# Side-chain swaps in an antibody against Protocadherin-16

The target was a cadherin domain of human Protocadherin-16: EQLQYVFSVPEDVAPGTSVGIVQAHNPPGRLAPVTLSLSGGDPRGLFSLDAVSGLLQTLRPLDRELLGPVLELEVRAGSGVPPAFAVARVRVLLDDVNDNSPAF

The starting antibody Fv, with heavy (HC) and light (LC) chains each numbered sequentially, was: VH: QVQLVQSGAEVKKPGASVKVSCKGSGYTFTDYLIHWVRQAPGQRLEWIGEINPSSGTTYYNQKFKGRVTLTVDISASTAYMELSSLRSEDTAVYYCARESPNHRGEISLDVWGQGTLVTVSS VL: DVVMTQSPLSLPVTPGEPASISCRSSQSYFKLLVDIRVNWYLQKPGQSPQLLIYGNSNRASGVPDRFSGSGSGTDFTLKISRVEAEDVGVYYCMQGTVSPYTFGQGTKVEIK

Modelled complex:
């Protein structure tokens, strides 16, 4: 079994644009907070993931011609007492703005 | 019009292989994943796997891993599913489907091929 | 695997009346809880499935507003406010959150 998230973002968005939220919750009885991290798929450092809220944001402009239309990221959710983790795939679709109606 | 058009019905003997094609038109083929799903007579739909046409990356339902191979031919805008070591319980209608571009966080399949009946009988 | 269980499996209807189909997921507590999100599909006789609802409650493009979805946690519902003759077929729920993605058994809706 593997968790899968899918989000879309236009390729021309400004840095700091929200992509989506990756959520994970403790099962009953775990006390330590869940923390999230990007664990793979972003060697160029194009995204940030808030370790607590799970908000995924762009850090830099995304170039669809360089990156391709579909990006695959890996997110790790961890809880440290006792140590546990889960891994999720996060698919980010880079929409071509020419295929969409004009912005605004 | 966004369409997925599949190859025709096949009759195979146990132990053989089948390769089903799925041609996309009306959209940029490499922008969206293609999923494969089957439906045996009177049974629920069953997810087989997915392929990213731009990278060739595949993920399979563990039930089929080792017997299924998903590929694409980008220049022909065509995805393929090959299933080997066929058994009678593999008799089913096989569908390709396009992953929806929506962003609600889950996988959904917005365009389906017409289906390809594969019959496995001795 | 997350198991999706539909109820009822057969639903005879009278045109003009409402219909309701339930879908329940098994929970997968592998290590952390996740919110399951459900799609609904209609497979009309002799046709391939068509997407009706995604993300529990969002209608796909071109789907009439008599179809609505709701639910959270493990319990999900598709409602048809006023059934029409063209609505006959088999309805499937699908969870698209945990690979392998899984479908319910189907609910056959047919005219009484």
């Amino acid at each position: 079994e593997q968790l899968q998230y899918v989000f879309s973002v236009p390729e021309d968005v400004a840095p700091g644009t929200s992509v989506g939220i990756v959520q994970a919750h403790n099962p009953p009885g775990r006390l330590a907070p869940v923390t999230l991290s990007l664990s793979g798929g972003d060697p160029r450092g194009l995204f940030s993931l808030d370790a607590v809220s799970g908000l995924l944001q762009t850090l830099r402009p995304l170039d669809r011609e360089l990156l391709g239309p579909v990006l695959e990221l890996e997110v790790r959710a961890g809880s440290g007492v006792p140590p546990a983790f889960a891994v999720a795939r996060v698919r980010v679709l880079l929409d071509d703005v020419n295929d969409n109606s004009p912005a605004f | 019009q966004v369409q997925l058009v599949q190859s025709g019905a096949e009759v195979k003997k146990p132990g053989a292989s089948v390769k089903v094609s799925c041609k996309g038109s009306g959209y940029t083929f490499t922008d969206y994943l293609i999923h494969w799903v089957r439906q045996a007579p009177g049974q629920r739909l069953e997810w087989i796997g997915e392929i990213n046409p731009s990278s060739g990356t595949t993920y399979y339902n563990q039930k089929f891993k080792g017997r299924v191979t998903l590929t694409v031919d980008i220049s022909a805008s065509t995805a393929y599913m090959e299933l080997s070591s066929l058994r009678s319980e593999d008799t089913a209608v096989y569908y390709c489907a396009r992953e929806s571009p929506n962003h609600r966080g889950e996988i959904s399949l917005d365009v389906w091929g017409q289906g390809t009946l594969v019959t496995v009988s001795s | 695997d997350v198991v999706m269980t539909q109820s009822p499996l057969s639903l005879p209807v009278t045109p003009g009346e409402p219909a309701s189909i339930s879908c329940r997921s098994s929970q997968s507590y592998f290590k952390l809880l996740v919110d399951i999100r459900v799609n609904w599909y209609l497979q009309k006789p002799g046709q391939s499935p068509q997407l009706l609802i995604y993300g529990n409650s969002n209608r796909a493009s071109g789907v009439p507003d008599r179809f609505s979805g709701s639910g959270s946690g493990t319990d999900f519902t598709l409602k048809i406010s006023r059934v029409e003759a063209e609505d006959v077929g088999v309805y499937y729920c699908m969870q698209g959150t945990v690979s392998p993605y899984t479908f319910g058994q189907g609910t056959k809706v047919e005219i009484k």

Every structure and outcome here came from computation, and none was measured.

## HC D31M/H103Y

We began with two swaps on the heavy chain. HC Asp31, in CDR-H1, formed a salt bridge with target Arg64 while sitting near the like-charged target Asp99. HC His103, in CDR-H3, rested against target Phe7.

This candidate was predicted to associate far less readily than the start, which remained our working design. No reliable complex emerged, so the contacts could not tell us which swap was responsible.

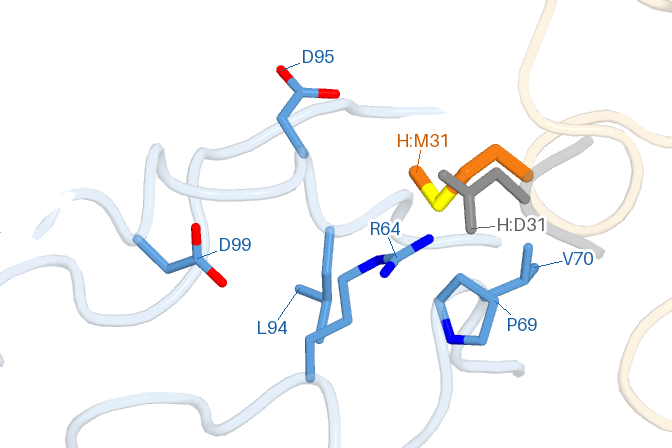
HC D31M near target Arg64 and Asp99, with the old side chain gray, the new one orange and target residues blue. These views use one predicted model apiece and draw its polar contacts as dashes; the discussion ignores those that don't recur across predictions.

## HC D31Y/Y59W

Next, tyrosine replaced HC Asp31, the partner of target Arg64. Tryptophan replaced HC Tyr59, which lay against target Arg89 from CDR-H2.

The modelled binder was neither clearly stronger nor weaker, and we kept neither swap. HC Tyr31 contacted target Arg64 and Pro69, HC Trp59 met target Glu72 and Arg89, and LC Leu32 lost target Val34. Added aromatic packing may have offset the missing salt bridge.

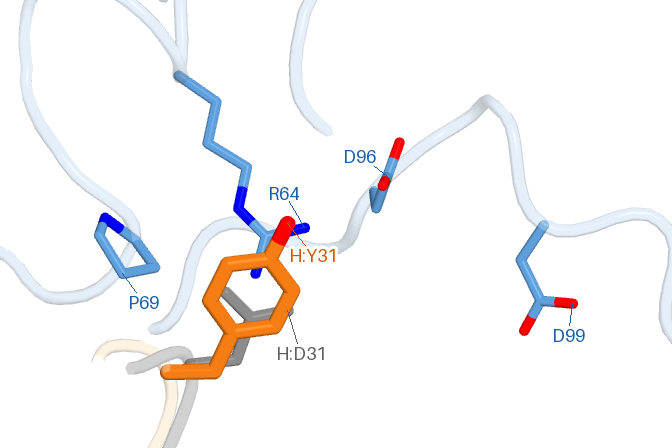
HC D31Y beside target Arg64 and Pro69.

## HC L33A/G105I

HC Leu33, in CDR-H1, touched target Val70 and Arg91. HC Gly105, in CDR-H3, made a backbone-to-backbone hydrogen bond with Val6 on a target strand.

By prediction, these swaps strongly disfavored complex formation. The binding geometry was uncertain, but alanine may have left a gap, and branched isoleucine may have crowded the strand.

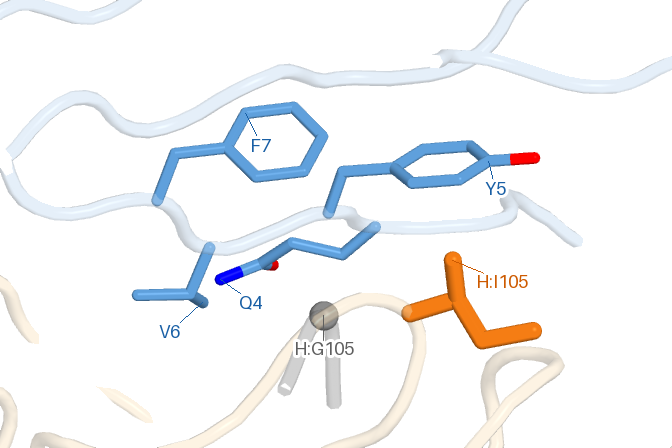
HC G105I alongside target Gln4 through Phe7.

## HC N52E/S100M

In CDR-H2, HC Asn52 leaned on target Val70. In CDR-H3, HC Ser100 had no consistent target partner.

Modelling the two swaps suggested much poorer binding, with no dependable structure to inspect. A charge beside nonpolar valine could have been costly, or methionine could have disturbed its own loop.

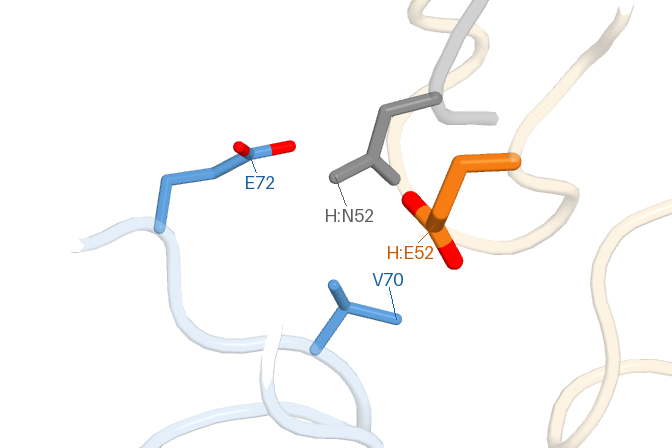
HC N52E near target Val70 and Glu72.

## HC G105Y / LC L33N

Here tyrosine replaced HC Gly105, the backbone partner of target Val6. Asparagine replaced LC Leu33, which grazed target Ala24 and His25 from CDR-L1.

The variant was expected to lose a great deal of affinity, and it could not be placed with confidence. Perhaps the ring was too large for such a close backbone approach, though losing the nonpolar leucine may also have mattered.

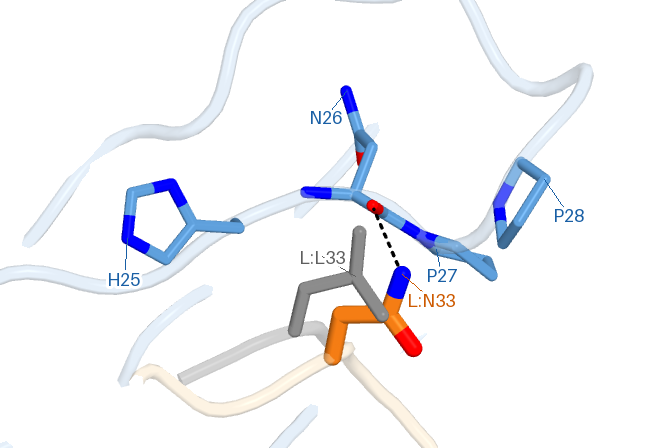
LC L33N beside target His25 through Pro28.

## HC N102R / LC T97Q

HC Asn102, in CDR-H3, made no lasting contact with the target. LC Thr97, in CDR-L3, paired its backbone with that of target Gln4.

This candidate was predicted to associate more readily, and it became the working design. LC Gln97 kept the pairing and added a hydrogen bond to the target Gln4 backbone, while HC Arg102 found no steady partner. Packing was lost between LC Leu32 and target Val34, and between LC Pro100 and target Glu1. Glutamine's longer polar side chain plausibly secured the strand, but neither swap was tested alone.

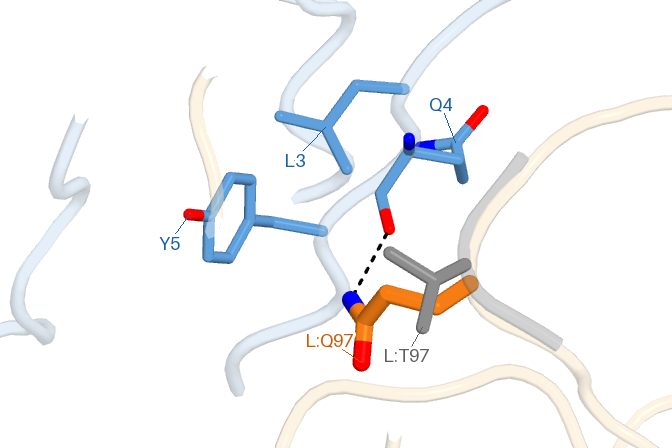
LC T97Q beside target Leu3, Gln4 and Tyr5.

## HC S54R / LC L32H

In the new working design, HC Ser54 of CDR-H2 touched target Pro69. LC Leu32 of CDR-L1 nestled against target Ala77 and Ala86.

With both replaced, the computed binder was much weaker and had no trustworthy pose. Histidine may have been too polar for the alanine patch, or arginine too long for serine's place.

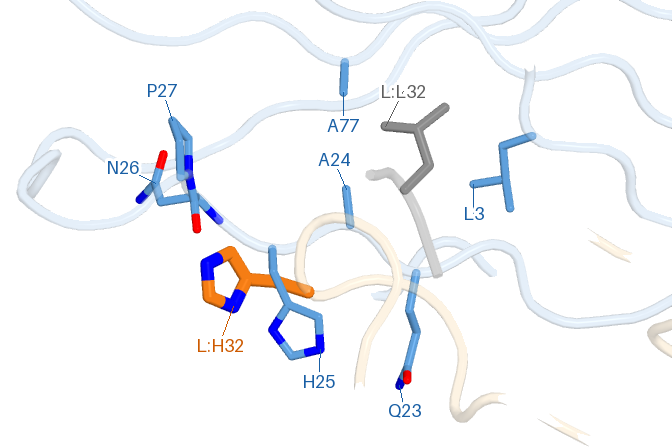
LC L32H, laid onto the earlier design's pose, near target Ala24, Pro27 and Ala77.

## HC D31I/G105L

Both of these swaps introduced branched, nonpolar side chains. HC Asp31 had bridged to target Arg64 and touched target Pro69, and HC Gly105 had bonded to target Val6.

The pair likely disfavored complex formation, by a wide computed margin, and no clear complex formed. Since HC Asp31 had once been replaced without evident cost, crowding at HC position 105 seemed the likelier cause.

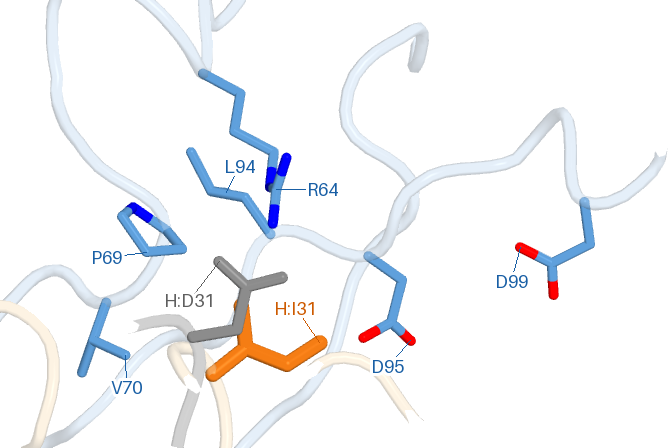
HC D31I near target Arg64, Pro69 and Asp99.

## LC L33I/V98P

On the light chain, Leu33 lightly brushed target Gln23, Ala24 and His25. LC Val98, in CDR-L3, sat against target Glu1.

Evaluating these swaps pointed to far poorer predicted binding, and the new contacts were unresolved. Proline restricts the backbone, so it may have distorted a stretch where both neighbors hydrogen-bonded to the target.

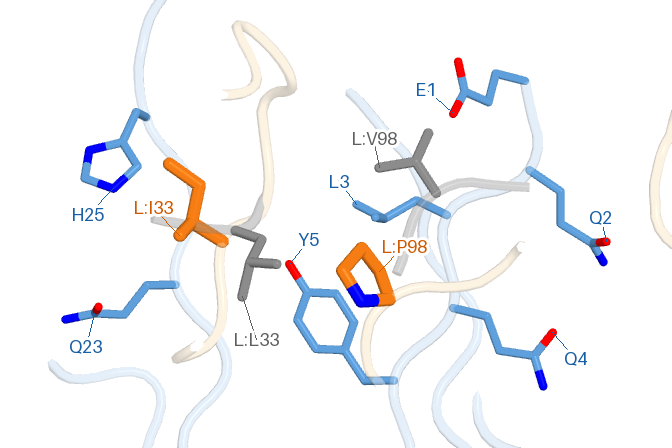
LC L33I/V98P with target Glu1 through Tyr5, Gln23 and His25.

## HC Y59A/E99R

Now consider two arginines on a target strand. HC Tyr59 lay against target Arg89, while HC Glu99, in CDR-H3, both packed against target Arg91 and formed a salt bridge with it.

The variant was predicted to lose affinity heavily. No pose was convincing, but the charge reversal probably turned attraction into repulsion, while alanine removed a broad packing surface.

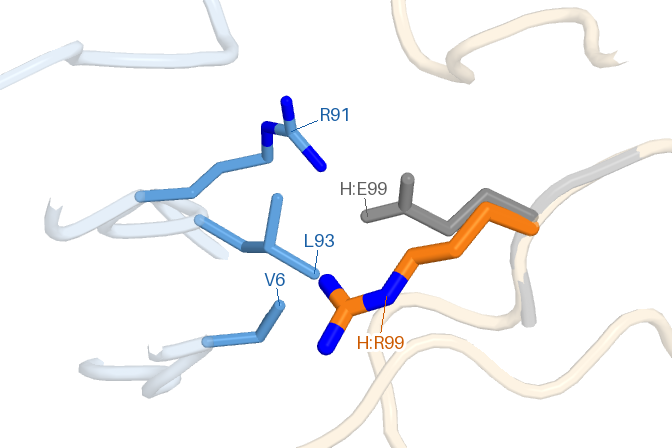
HC E99R, superimposed on the earlier design's pose, near target Val6, Arg91 and Leu93.

## LC Y29M/S99N

LC Tyr29, in CDR-L1, rested on target Pro27 and Pro28. LC Ser99, in CDR-L3, touched target Gln2 and paired with its backbone.

In the model, this candidate associated much less readily, and its placement stayed uncertain. Asparagine may have fitted poorly where little serine approached the target, although the swaps' effects could not be separated.

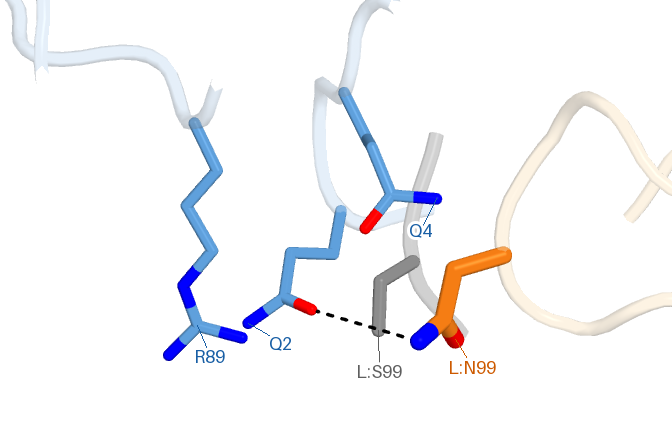
LC S99N near target Gln2, Gln4 and Arg89.

## HC G105I / LC K31H

Isoleucine again replaced HC Gly105 opposite target Val6. This time histidine also replaced LC Lys31, a CDR-L1 residue that just reached target His25.

Toward the target, this was the weaker predicted binder. HC Ile105 kept the backbone bond and touched target Tyr5, and HC Asn52 gained contact with target Val70. However, HC His103 lost its hydrogen bond to target Val6 and its packing against target Val6 and Phe7. The extra bulk apparently won a contact by displacing a useful neighbor.

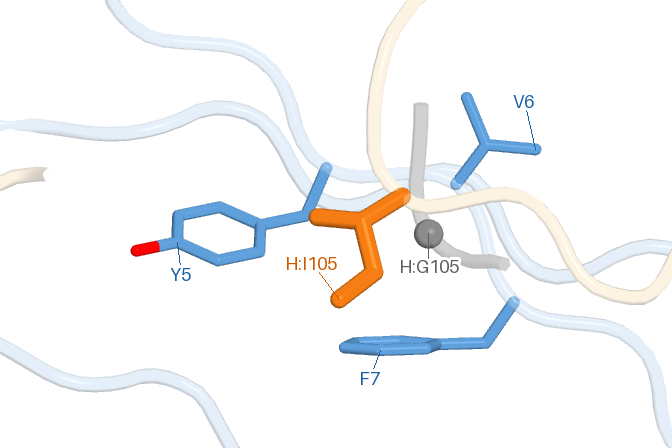
HC G105I beside target Tyr5, Val6 and Phe7.

## LC S28Y/Y101K

LC Ser28, in CDR-L1, only skimmed target Glu1. LC Tyr101, in CDR-L3, pressed against target Gln4.

The calculation indicated that these swaps greatly disfavored complex formation, and it offered no reliable geometry. Lysine may have sacrificed the ring's packing while bringing positive charge toward target Arg89.

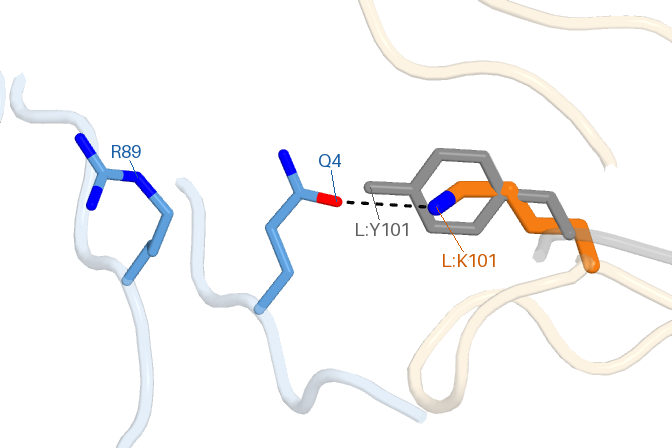
LC Y101K near target Gln4 and Arg89.

## HC L33F / LC F30L

One chain gained a ring and the other gave one up. HC Leu33 had contacted target Val70 and Arg91, whereas LC Phe30, in CDR-L1, had no stable target contact.

Modelling suggested better binding, and we carried both swaps forward. HC Phe33 lay against target Arg91 alone, and LC Leu30 reached target Glu1. HC Tyr59 gained a hydrogen bond to target Glu72, and LC Tyr29 gained packing and a backbone hydrogen bond with target Glu1. An aromatic face suits arginine's flat, charged group, but the benefit could have come from either chain.

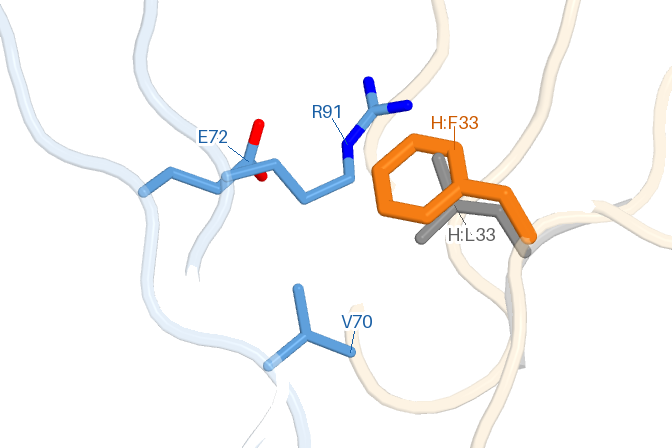
HC L33F with target Val70, Glu72 and Arg91.

## HC G105I / LC V98S

This candidate put isoleucine at HC Gly105, still bonded to target Val6, and serine at LC Val98, still against target Glu1.

Its expected affinity fell far below the working design's. Without a credible complex, we could only infer that crowding in CDR-H3 had combined with reduced packing in CDR-L3.

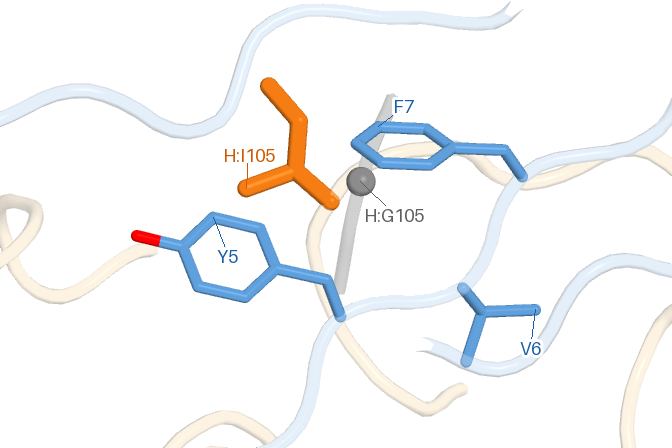
HC G105I near target Tyr5 through Phe7.

## LC L30T/S99T

Two threonines came next. One replaced LC Leu30, which touched target Glu1. The other replaced LC Ser99, which touched target Gln2 and bonded to its backbone.

The variant was predicted to associate less readily. LC Thr99 added a hydrogen bond to the target Gln2 backbone but lost the packing, and HC Glu50 gained a salt bridge with target Arg89. Meanwhile, LC Thr30 and LC Tyr29 both lost target Glu1, and LC Leu33 lost target Asn26. A loosened CDR-L1 probably outweighed the new polar contacts.

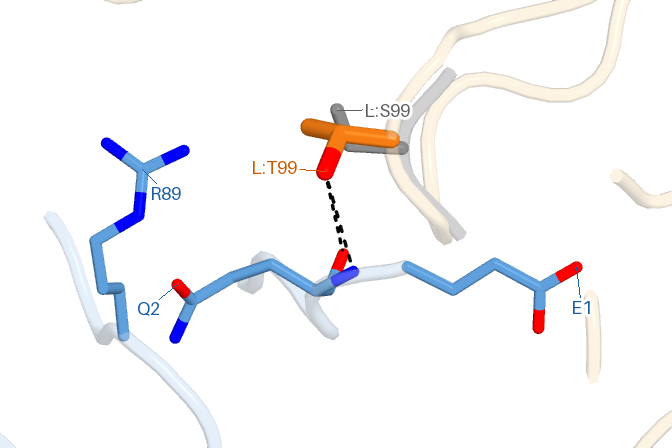
LC S99T near target Glu1, Gln2 and Arg89.

## HC T30F / LC Y29K

HC Thr30, in CDR-H1, scarcely reached target Pro69. LC Tyr29 held target Glu1 through packing and a backbone hydrogen bond.

Built from the working design, this variant was the stronger predicted binder and took its place. HC Phe30 now packed against target Pro69, and LC Lys29 preserved both contacts with target Glu1. Aromatic rings sit well on proline, and lysine may have complemented the nearby acid, though no salt bridge appeared. Either swap could have contributed.

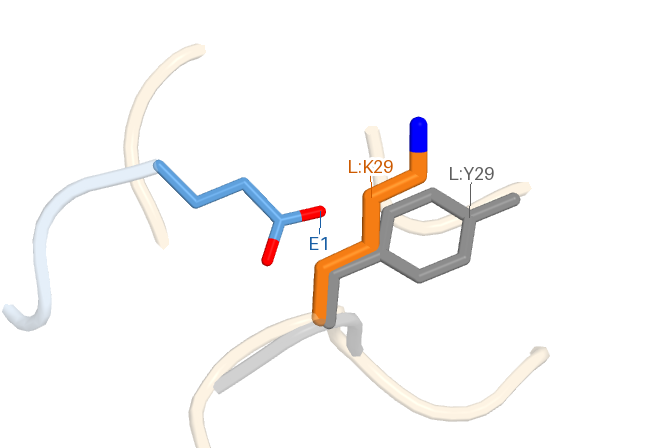
LC Y29K beside target Glu1.

## LC G96L/S99E

Both swaps fell in CDR-L3. LC Gly96 made glancing contact with target Gln4, and LC Ser99 paired with the target Gln2 backbone.

Together they were predicted to disfavor complex formation sharply, so the working design stood. No pose was well supported, but the larger side chains may have obstructed the loop's backbone pairing.

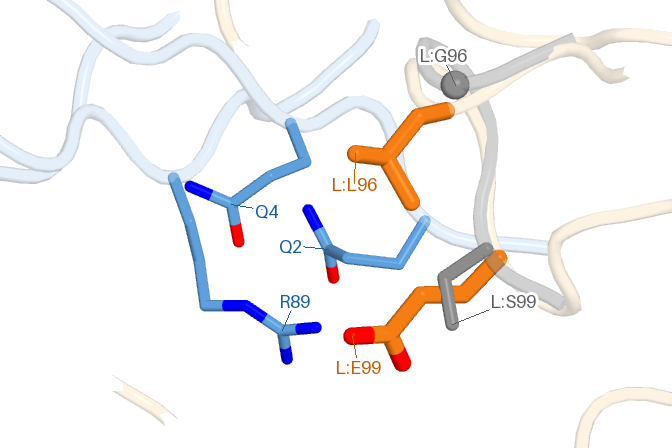
LC G96L/S99E, placed on the earlier design's pose, near target Gln2, Gln4 and Arg89.

## HC T30F/L33F/N102R with LC Y29K/F30L/T97Q

The best design overall carried these six swaps and was predicted to bind far better than the start, with a confidently modelled interface.

Its sequence was: VH: QVQLVQSGAEVKKPGASVKVSCKGSGYTFFDYFIHWVRQAPGQRLEWIGEINPSSGTTYYNQKFKGRVTLTVDISASTAYMELSSLRSEDTAVYYCARESPRHRGEISLDVWGQGTLVTVSS VL: DVVMTQSPLSLPVTPGEPASISCRSSQSKLKLLVDIRVNWYLQKPGQSPQLLIYGNSNRASGVPDRFSGSGSGTDFTLKISRVEAEDVGVYYCMQGQVSPYTFGQGTKVEIK

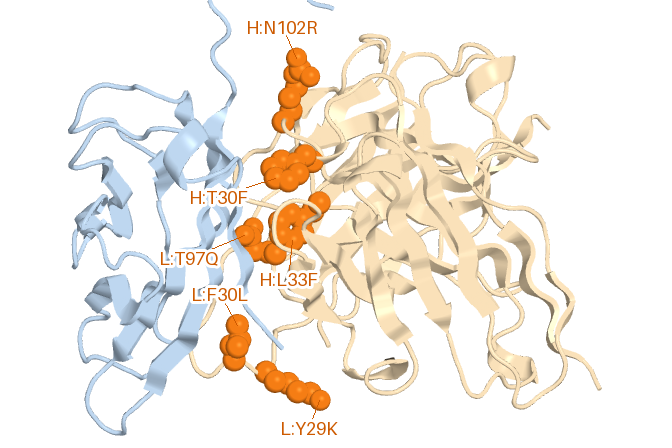
The whole final complex, with the target pale blue, the binder pale orange and side chains differing from the start as orange spheres.

So what did this target want? First, the predictions favored backbone pairing along its N-terminal stretch: LC Ser99 with target Gln2, LC Gln97 with target Gln4, and HC Gly105 with target Val6. Small residues suited the two ends, with HC His103, HC Ile107 and LC Tyr101 packing alongside.

Second, they favored acids and aromatic rings around the target's arginines. HC Glu50, Glu99 and Phe33 met target Arg91, HC Tyr59 met target Arg89, and HC Asp31 met target Arg64.

Third, they favored nonpolar packing: HC Phe30 on target Pro69, LC Leu32 on the target's alanine patch, and LC Leu33 along target His25 to Pro27. LC Leu30 and Val98 joined LC Lys29 around target Glu1.

The predictions argued most consistently against bulk at HC position 105 and against enlarging LC Ser99. They also disfavored candidates with positive charge at HC position 99 or LC position 101, or proline at LC position 98. Because every swap came with a partner, each of those preferences remained an inference.